# An antibody Fv against a HicB family antitoxin

Acidic side chains are costly to take out of water, while greasy ones gain from being covered, and this site mixes the two. The target, a type II toxin-antitoxin system HicB family antitoxin from Aliikangiella (possibly a single domain), presents carboxylates on its strands and loops beside a helix bearing both charged and hydrophobic residues.

Target sequence: MLIYKGFIGQIDYDSETHRLVGEVVNSVDLLEFDGNSAEEIKLNFQRCVDEYLDFQKEMIGVSPTPFVGNFTICLSTDKQDKVIKAAQSQGESVSHWLNRRVDSYLSRYFSKKIA

Starting antibody: VH: EVQLQESGPSLVKPSQTLSLTCSVTGDSKFSQRSSWIRKFPGNKLEYMGYIGYGGWTRYHPSLKSRISITRDTSKNQYYLQLNSVTTEDTATYYCARFLGVYWGQGTSVTVSS VL: DIVLTQSPATLSVTPGDSVSLSCRASQSVGSLLHWYQQKSHESPRLLIKYASTLISGIPSRFSGSGSGTDFTLSINSVETEDFGMYFCQQSYKRNLTFGGGTKLEIK

This is the structural model for those sequences.
Amino acid sequence: MLIYKGFIGQIDYDSETHRLVGEVVNSVDLLEFDGNSAEEIKLNFQRCVDEYLDFQKEMIGVSPTPFVGNFTICLSTDKQDKVIKAAQSQGESVSHWLNRRVDSYLSRYFSKKIA
Amino acid sequence: EVQLQESGPSLVKPSQTLSLTCSVTGDSKFSQRSSWIRKFPGNKLEYMGYIGYGGWTRYHPSLKSRISITRDTSKNQYYLQLNSVTTEDTATYYCARFLGVYWGQGTSVTVSS
Amino acid sequence: DIVLTQSPATLSVTPGDSVSLSCRASQSVGSLLHWYQQKSHESPRLLIKYASTLISGIPSRFSGSGSGTDFTLSINSVETEDFGMYFCQQSYKRNLTFGGGTKLEIK
Repeated sequence: MLIYKGFIGQIDYDSETHRLVGEVVNSVDLLEFDGNSAEEIKLNFQRCVDEYLDFQKEMIGVSPTPFVGNFTICLSTDKQDKVIKAAQSQGESVSHWLNRRVDSYLSRYFSKKIA
Repeated sequence: EVQLQESGPSLVKPSQTLSLTCSVTGDSKFSQRSSWIRKFPGNKLEYMGYIGYGGWTRYHPSLKSRISITRDTSKNQYYLQLNSVTTEDTATYYCARFLGVYWGQGTSVTVSS
Repeated sequence: DIVLTQSPATLSVTPGDSVSLSCRASQSVGSLLHWYQQKSHESPRLLIKYASTLISGIPSRFSGSGSGTDFTLSINSVETEDFGMYFCQQSYKRNLTFGGGTKLEIK
């Protein structure tokens, strides 16, 4: 699995062509890449992402950000109950309540990024 | 600016192979996929397939037994071969990159005895 | 394959009219539905990407809306250069498909 500029590339082996094949799993558009070696497919992944970002900025005026899919997390029964009650007390869904807390923590953890 | 131009025969006999060339000129920041699309006389568009940056191909299932898309990166060209054509393959053929942003002007191909 | 059904097949209007063209998908495509214009003897031109995002250089009288299975291309105050074919196309599945098209013609 490759990571570049927040995009995630998943690699597999295509036994029919004997090539490494790849797909970006967290992009809105279907982005594919391949290669004959680990180094080649890594380079092709990075080019794919760079060209995609530049192209989208040219065509629609903004570069897309990668999206992250759903996470499945396992919480103890006690933690689940506490999260549910905390979200209810603030009139929020569990998802919204959790996302706000994650945003707050990540902001503090990374500090204000220096460009 | 990116420009694409199709070239090849305008008339092909049934059972023969249709061979087309797409020539690409100009700068392009996005070379993800090089595609072939065709438009039938009734204005129906069909996405035929593509060749990817590293040479990987994907074809429409109905064409998989007859189609081949290849390229020559040194000439900045890519190619369509469609085997065993019939009159139902009569269409205007377009090459395109990242479907819809860069299109050639199209080349009309008639399959007729 | 995802079938895209466009309606009406033909729409006859006078310049200055506002129109809406419909595209319905056989299954959800999210927002991965794109609109093209093709004038006579020209190549298709991308107007709208991602259901509602206007492509740079396309006049603001064009707009798109919808998500899931029902999508609309709207043209506010049709101009004479707008007559031609309009196609929707989905990129949700790797087997890309187009709608059958709507012909916009002068009344």

Every structure and outcome here is a computed prediction, and none comes from an assay. Numbering runs sequentially along each chain. Antibody residues are marked heavy or light, and all others belong to the target. Each variant is compared with the template, the best design so far.

In the starting model, heavy Phe30, Phe98 and Val101 gather around Phe55 on the target helix, while CDR-H2 meets the strand around Glu32. Light Tyr50 reaches Asp29 and Gln56, light Ser56 meets Met59, and light Arg94 pairs with Glu23 and Glu32.

## The CDR3 loops and their neighbours

Is the variant with heavy F98M and light L32Y predicted to bind better than the template, worse, or the same? Worse. Heavy Met98 still touches Phe55, but light residue 32 leaves Val28 and, as tyrosine, hydrogen-bonds to distant Asp103. The pose shifts, bringing the light Ser91 and Tyr92 backbone to Arg100 while breaking the light Tyr50 bond to Gln56 and the light Arg94 salt bridge to Glu23. The new contacts apparently fail to repay the losses, though neither mutation can be blamed alone.

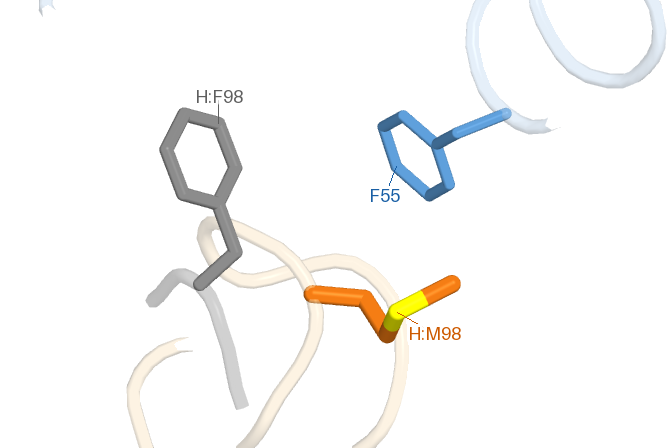
Heavy F98M beside Phe55, with the old binder laid onto the new pose, the old side chain gray, the new one orange and target residues blue. Dashes in these pictures mark polar contacts in a single prediction; some don't hold up in repeat predictions, and the text doesn't count them.

Suppose light Y92V is said to impair recognition of the target: is that true? No, predicted recognition holds steady. Neither tyrosine nor valine makes a lasting target contact here, so removing the ring seems to cost little.

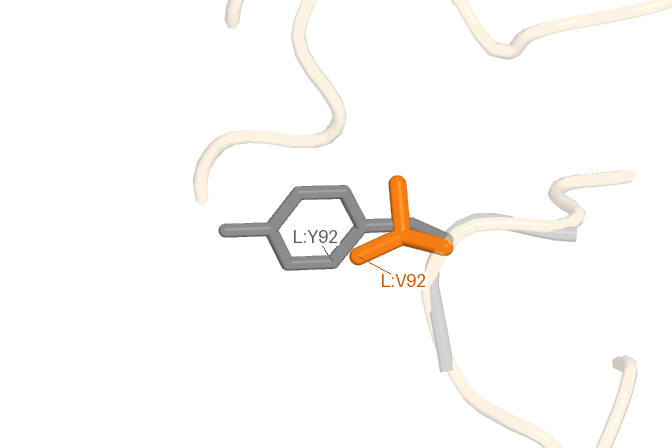
Light Y92V, with no target residue close enough to draw.

Is the light R94K variant a weaker or stronger partner in the model? Apparently neither. Lysine keeps the salt bridges to Glu23 and Glu32 and lies against Leu30, as arginine does. A positive charge on a long, flexible stalk seems sufficient.

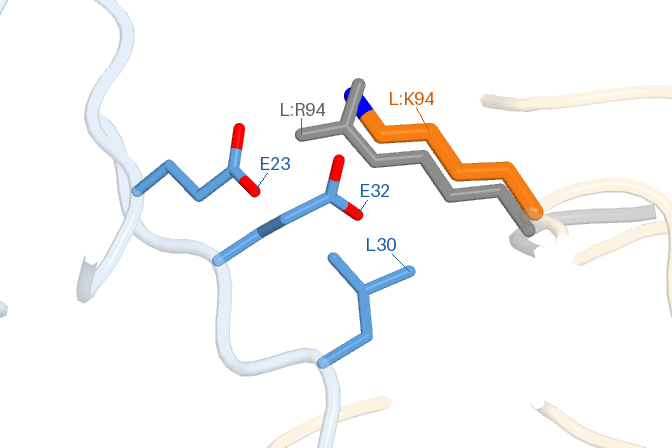
Light R94K with Glu23, Leu30 and Glu32.

Do heavy G54T and light L32I give a better predicted binder? No, a comparable one. Heavy Gly54 hydrogen-bonds through its backbone to Arg19 and Asp34, whereas threonine bonds to and rests against Asp34 alone, plausibly an even trade. Light Ile32 covers Val28 just as leucine does.

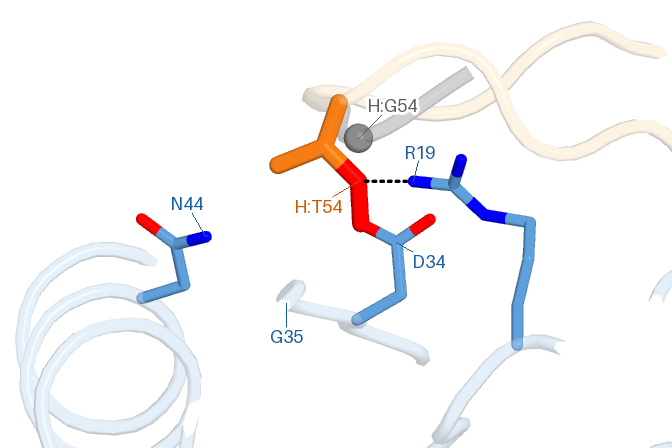
Heavy G54T with Arg19, Asp34, Gly35 and Asn44.

Do light Y50H and R94N render the antibody less effective at binding? Yes, less effective by prediction. The variant has no reliable modelled pose, so its contacts cannot be read. In the template, light Tyr50 lies over Val28 and Asp29 and bonds to Asp29 and Gln56, while light Arg94 supplies charge. Both replacements are shorter and asparagine is neutral, so either could be responsible.

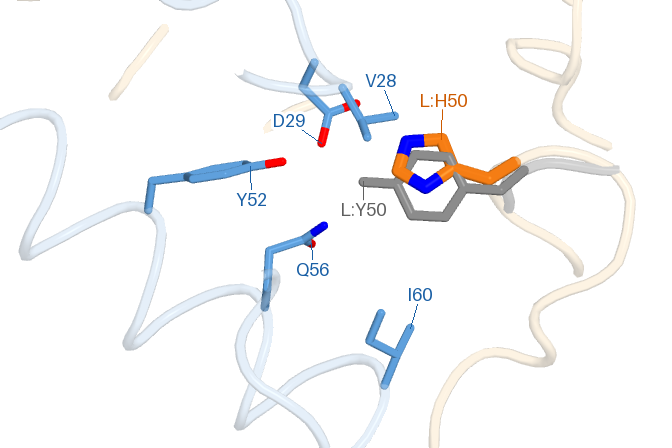
Light Y50H laid onto the template's pose, with Val28, Asp29, Tyr52, Gln56 and Ile60.

## The target helix and the Asp29 loop

With heavy F30I and Y53Q, is predicted binding better, worse, or the same? The same. Heavy residue 30 gives up Phe55 for a backbone hydrogen bond to Glu51. Heavy Gln53 loses tyrosine's bond to Arg47 but stays against Asn44 and bonds to it, and heavy Leu99 now reaches Asp29. Neither aromatic ring appears essential.

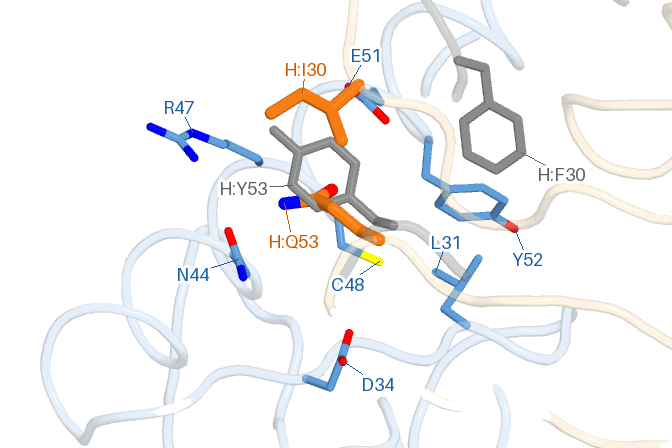
Heavy Y53Q and F30I with target residues including Asn44, Arg47, Cys48 and Glu51.

Is it true that light L32F with S56P would impair recognition? True, and the predicted loss is large. No dependable pose emerges. In the template, light Ser56 touches Met59 and hydrogen-bonds to its backbone, both from its own backbone and from its side chain. Proline has neither an amide hydrogen nor a hydroxyl to offer. Phenylalanine may also be too bulky beside Val28, and this variant cannot separate the causes.

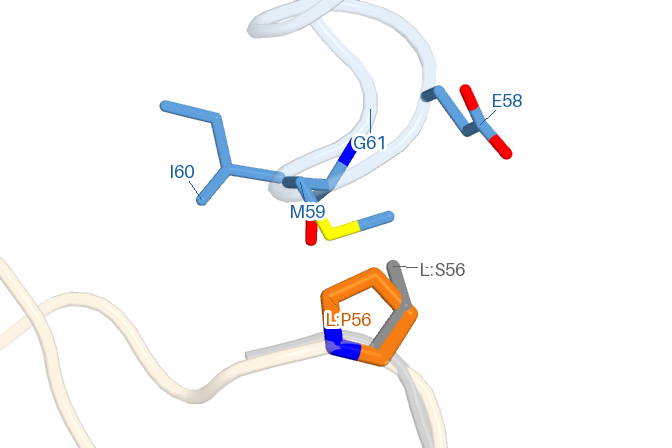
Light S56P laid onto the template's pose, with Glu58, Met59, Ile60 and Gly61.

Do heavy Y53N and light I55M make a weaker or stronger predicted partner? Neither, it appears. Heavy Asn53 drops tyrosine's contacts with Asn44 and Arg47. Light Met55 settles against Met59 and Ile60, which isoleucine only grazes, and heavy Leu99 gains Asp29. The changes may cancel, or each may matter little.

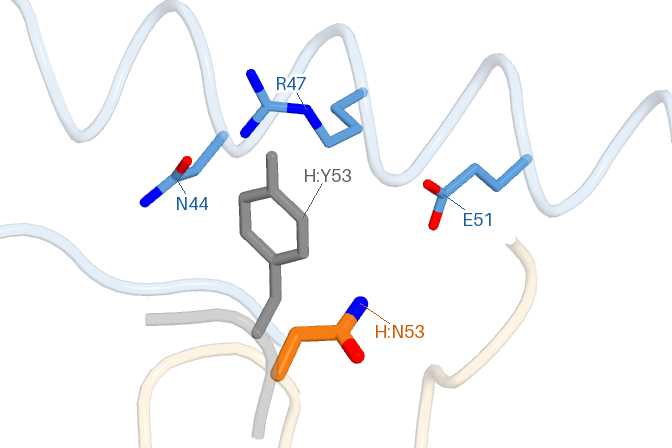
Heavy Y53N with Asn44, Arg47 and Glu51.

Is the light Y50E variant predicted to be the better binder? No, it is predicted to be worse. Tyrosine's cover of Val28 and Asp29 and its hydrogen bonds disappear, and a carboxylate now sits close to that of Asp29. Light Lys49 forms a salt bridge to Asp29 and heavy Gln32 reaches Leu31, but these apparently cannot offset the repulsion and the missing ring.

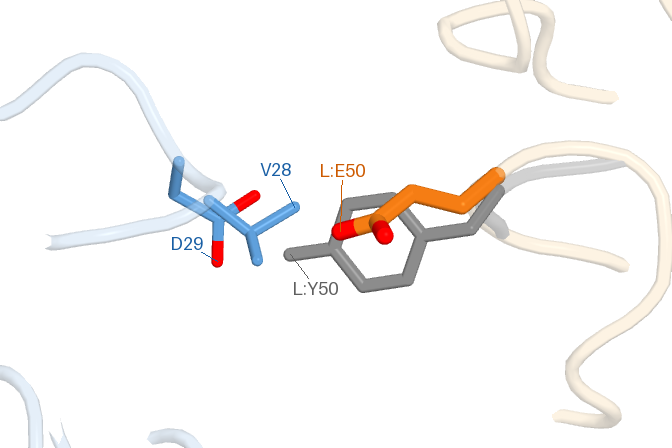
Light Y50E with Val28 and Asp29, the old binder laid onto the new pose.

## The acidic strands and the helix beside them

Do light L32I and R94L make modelled binding less effective? Yes, less effective. Light Ile32 keeps Val28 and light Leu94 keeps Leu30, but the salt bridges to Glu23 and Glu32 vanish. Since L32I is tolerated alongside heavy G54T, and lysine serves at light 94, the lost charge is the likelier cause.

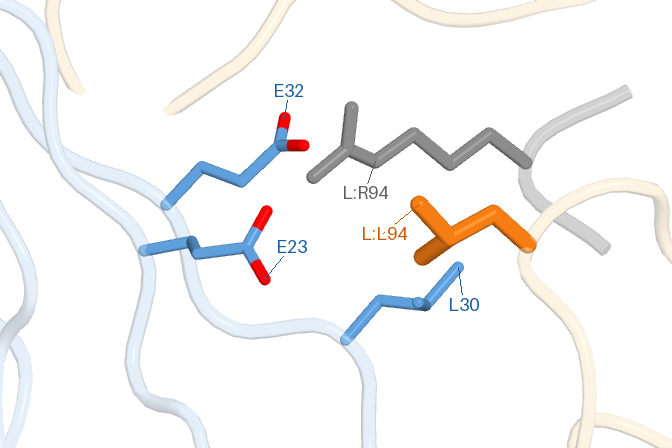
Light R94L with Glu23, Leu30 and Glu32.

Is the variant with heavy Q32S and L99F expected to bind better, worse, or the same? Better. Heavy Gln32 only brushes Glu51, while the shorter serine hydrogen-bonds to it. Heavy Leu99 has no lasting contact in the template, but phenylalanine nestles among Leu31, Glu51, Tyr52 and Phe55. A broad ring suits this largely hydrophobic patch, though the credit cannot be divided. Both mutations enter the template.

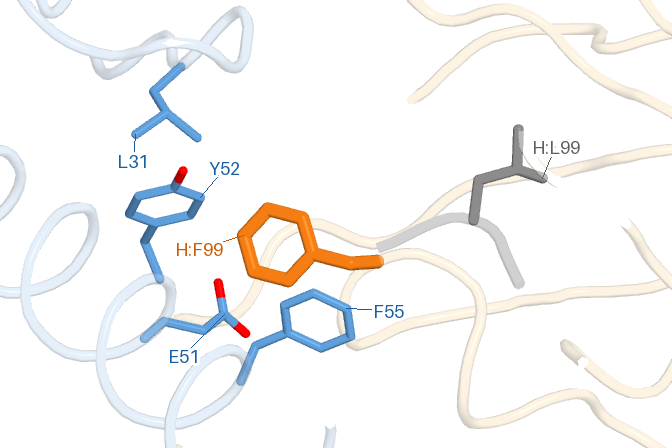
Heavy L99F with Leu31, Glu51, Tyr52 and Phe55, the old binder laid onto the new pose.

Would it be fair to say that heavy G52L with W56A impairs recognition? No, recognition is predicted to improve. Heavy Gly52 scarcely reaches Asp34, whereas leucine lies along Glu32, Phe33 and Asp34. Heavy Ala56 surrenders tryptophan's contacts with Thr17 and Val21 but keeps touching Asp34 and retains its backbone bond there.

Nearby, heavy Arg58 gains a salt bridge to Asp14, heavy Ser32 meets Cys48 and heavy Phe98 meets Tyr52, while heavy Tyr53 lets go of Phe33, Cys48 and Glu51. Moving bulk from heavy 56 to heavy 52 may seat the loop better on the strand. The pair is carried forward.

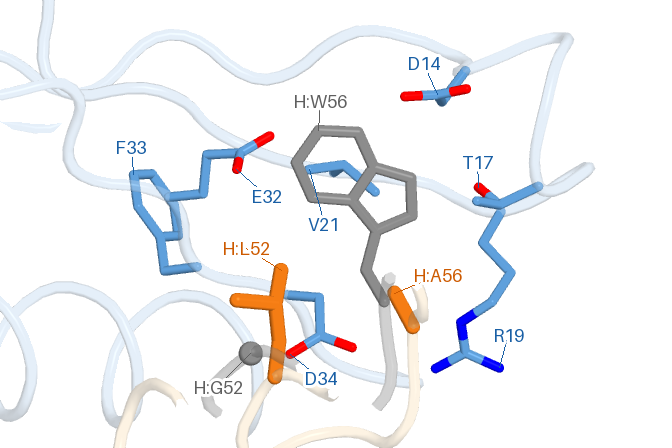
Heavy W56A and G52L with target residues including Thr17, Val21, Glu32, Phe33 and Asp34.

Is heavy L52R a weaker or stronger partner than this new template? Apparently neither, by prediction. Arginine covers the same stretch as leucine and adds a salt bridge to Glu32. Heavy Phe30 gains Arg47 and Cys48, and the heavy Gly54 backbone gains Asn36. However, heavy Arg58 loses Asp14 and Glu32, and heavy Lys64 loses Glu16, so the added charge seems to displace existing pairs. Leucine stays.

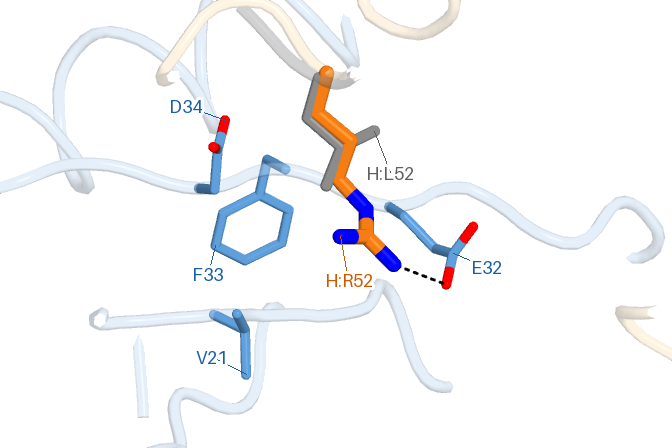
Heavy L52R with Val21, Glu32, Phe33 and Asp34.

Do heavy S31L and Y53F yield a better predicted binder? No, the two designs are comparable. Heavy Leu31 replaces serine's hydrogen bonds to Glu51 with simple contact, and heavy Phe53 only skims Asn44 and Arg47, where tyrosine rests. Heavy Phe30 moves from Glu51 to Arg47, heavy Phe99 from Asp29 to Glu51, and heavy Phe98 leaves Tyr52. The helix face seems to accept several arrangements.

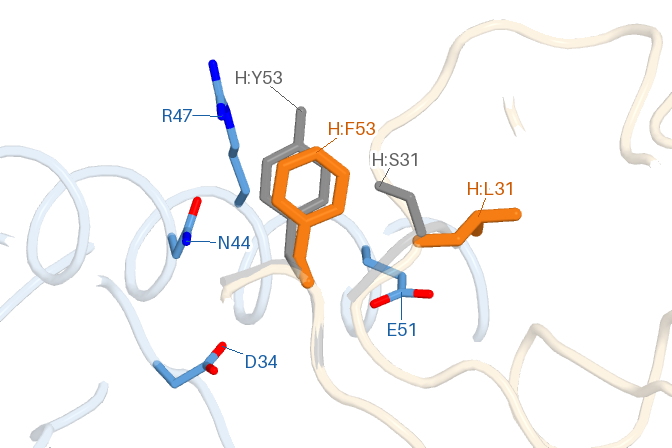
Heavy Y53F and S31L with Asp34, Asn44, Arg47 and Glu51.

## Around the interface

Does light T53I leave the antibody less effective at binding? No, it is modelled as equally effective. Threonine and isoleucine are both beta-branched and both lean on Ile60, so the hydroxyl appears dispensable. Heavy Phe99 loses contact with Asp29 at no evident cost.

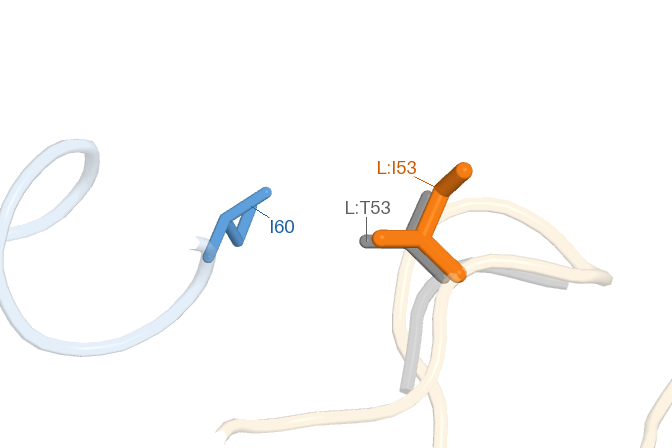
Light T53I beside Ile60.

Do heavy S32L and V101A leave predicted binding better, worse, or the same? The same. Heavy Leu32 lacks serine's side-chain bond to Glu51, but lies against that residue and keeps both the backbone bond and the Cys48 contact. Heavy Ala101 still reaches Phe55. Heavy Tyr53 slips off Arg47 and heavy Phe99 off Asp29. The serine hydroxyl therefore looks replaceable.

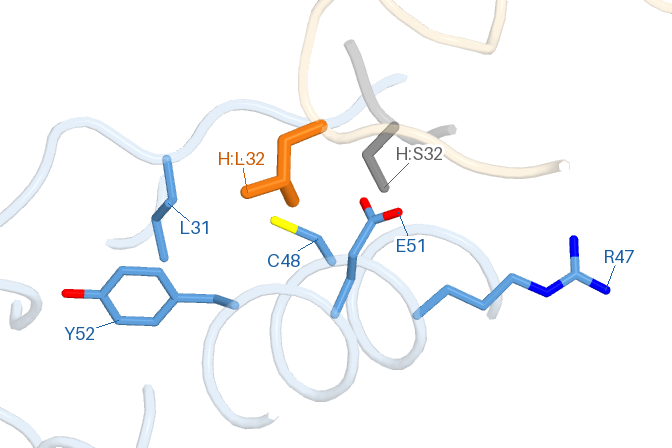
Heavy S32L with Leu31, Arg47, Cys48, Glu51 and Tyr52.

Is it true that heavy F30Q with G55L would impair recognition? No, predicted recognition is steady. Heavy Gln30 abandons phenylalanine's contacts with Glu51 and Phe55, while heavy Leu55 keeps the backbone bond to Asp34, which needs no particular side chain. The heavy Tyr53 backbone also finds Asp34, heavy Phe99 trades Asp29 for Glu51, and heavy Phe98 leaves Tyr52. Again the ring at heavy 30 appears optional.

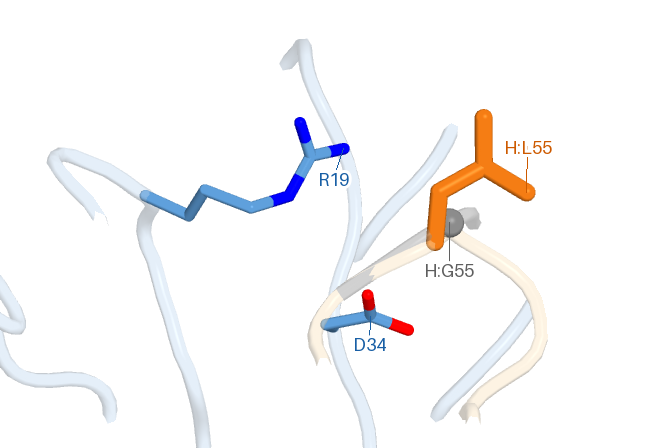
Heavy G55L with Arg19 and Asp34.

Is the light N95I variant a weaker or stronger predicted partner? Stronger, it appears. Neither side chain makes lasting contact with the target. Elsewhere, heavy Phe30 replaces heavy Tyr53 against Arg47, the heavy Gly54 backbone bonds to Asn36, and heavy Phe99 leaves Asp29. Similar shifts occur in variants that gain nothing, so the contacts do not explain this result. The mutation is kept.

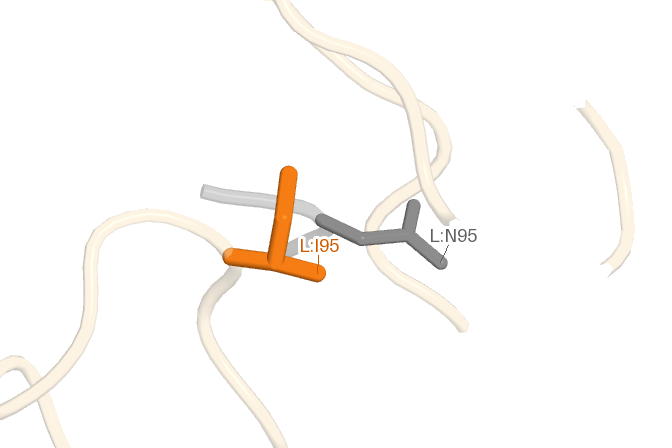
Light N95I, with no target residue near enough to draw.

## The whole interface

The best design carries heavy Q32S, G52L, W56A and L99F with light N95I. It is predicted to bind far better than the starting antibody, and its interface is modelled with confidence.

Final antibody: VH: EVQLQESGPSLVKPSQTLSLTCSVTGDSKFSSRSSWIRKFPGNKLEYMGYILYGGATRYHPSLKSRISITRDTSKNQYYLQLNSVTTEDTATYYCARFFGVYWGQGTSVTVSS VL: DIVLTQSPATLSVTPGDSVSLSCRASQSVGSLLHWYQQKSHESPRLLIKYASTLISGIPSRFSGSGSGTDFTLSINSVETEDFGMYFCQQSYKRILTFGGGTKLEIK

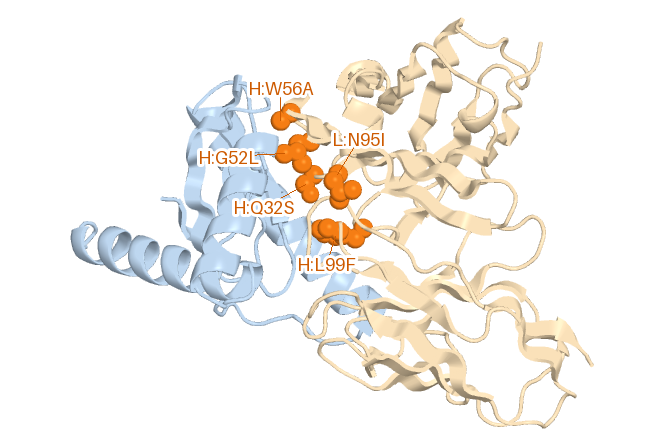
The final complex, with the target pale blue, the binder pale orange and side chains that differ from the start as orange spheres.

On the acidic strands, the predictions favor a long positive side chain, arginine or lysine, at light 94 facing Glu23 and Glu32. Heavy Arg33, Tyr50 and Arg58 also engage Glu32, with heavy Arg58 reaching Asp14 and heavy Lys64 pairing with Glu16. Further charge at heavy 52 brings no predicted gain. They favor a long side chain there, leucine or arginine, together with a small one at heavy 56, while the backbone of heavy 54 to 56 bonds to Asp34.

Along the helix, they favor phenylalanine at heavy 99, which ends up against Leu31, paired with a residue at heavy 32 that touches Cys48 and bonds to Glu51. Heavy Phe98 covers Phe55, light Tyr50 bonds to Asp29 and Gln56, and light Ser56 holds the Met59 backbone. Isoleucine at light 95 is favored for reasons that remain unclear, while heavy 30 and 53 and light 53 and 92 tolerate the changes tried.

The predictions argue against an acid at light 50 and against removing the charge at light 94. They also suggest caution with proline at light 56 and aromatic rings at light 32, although those appear only alongside other mutations.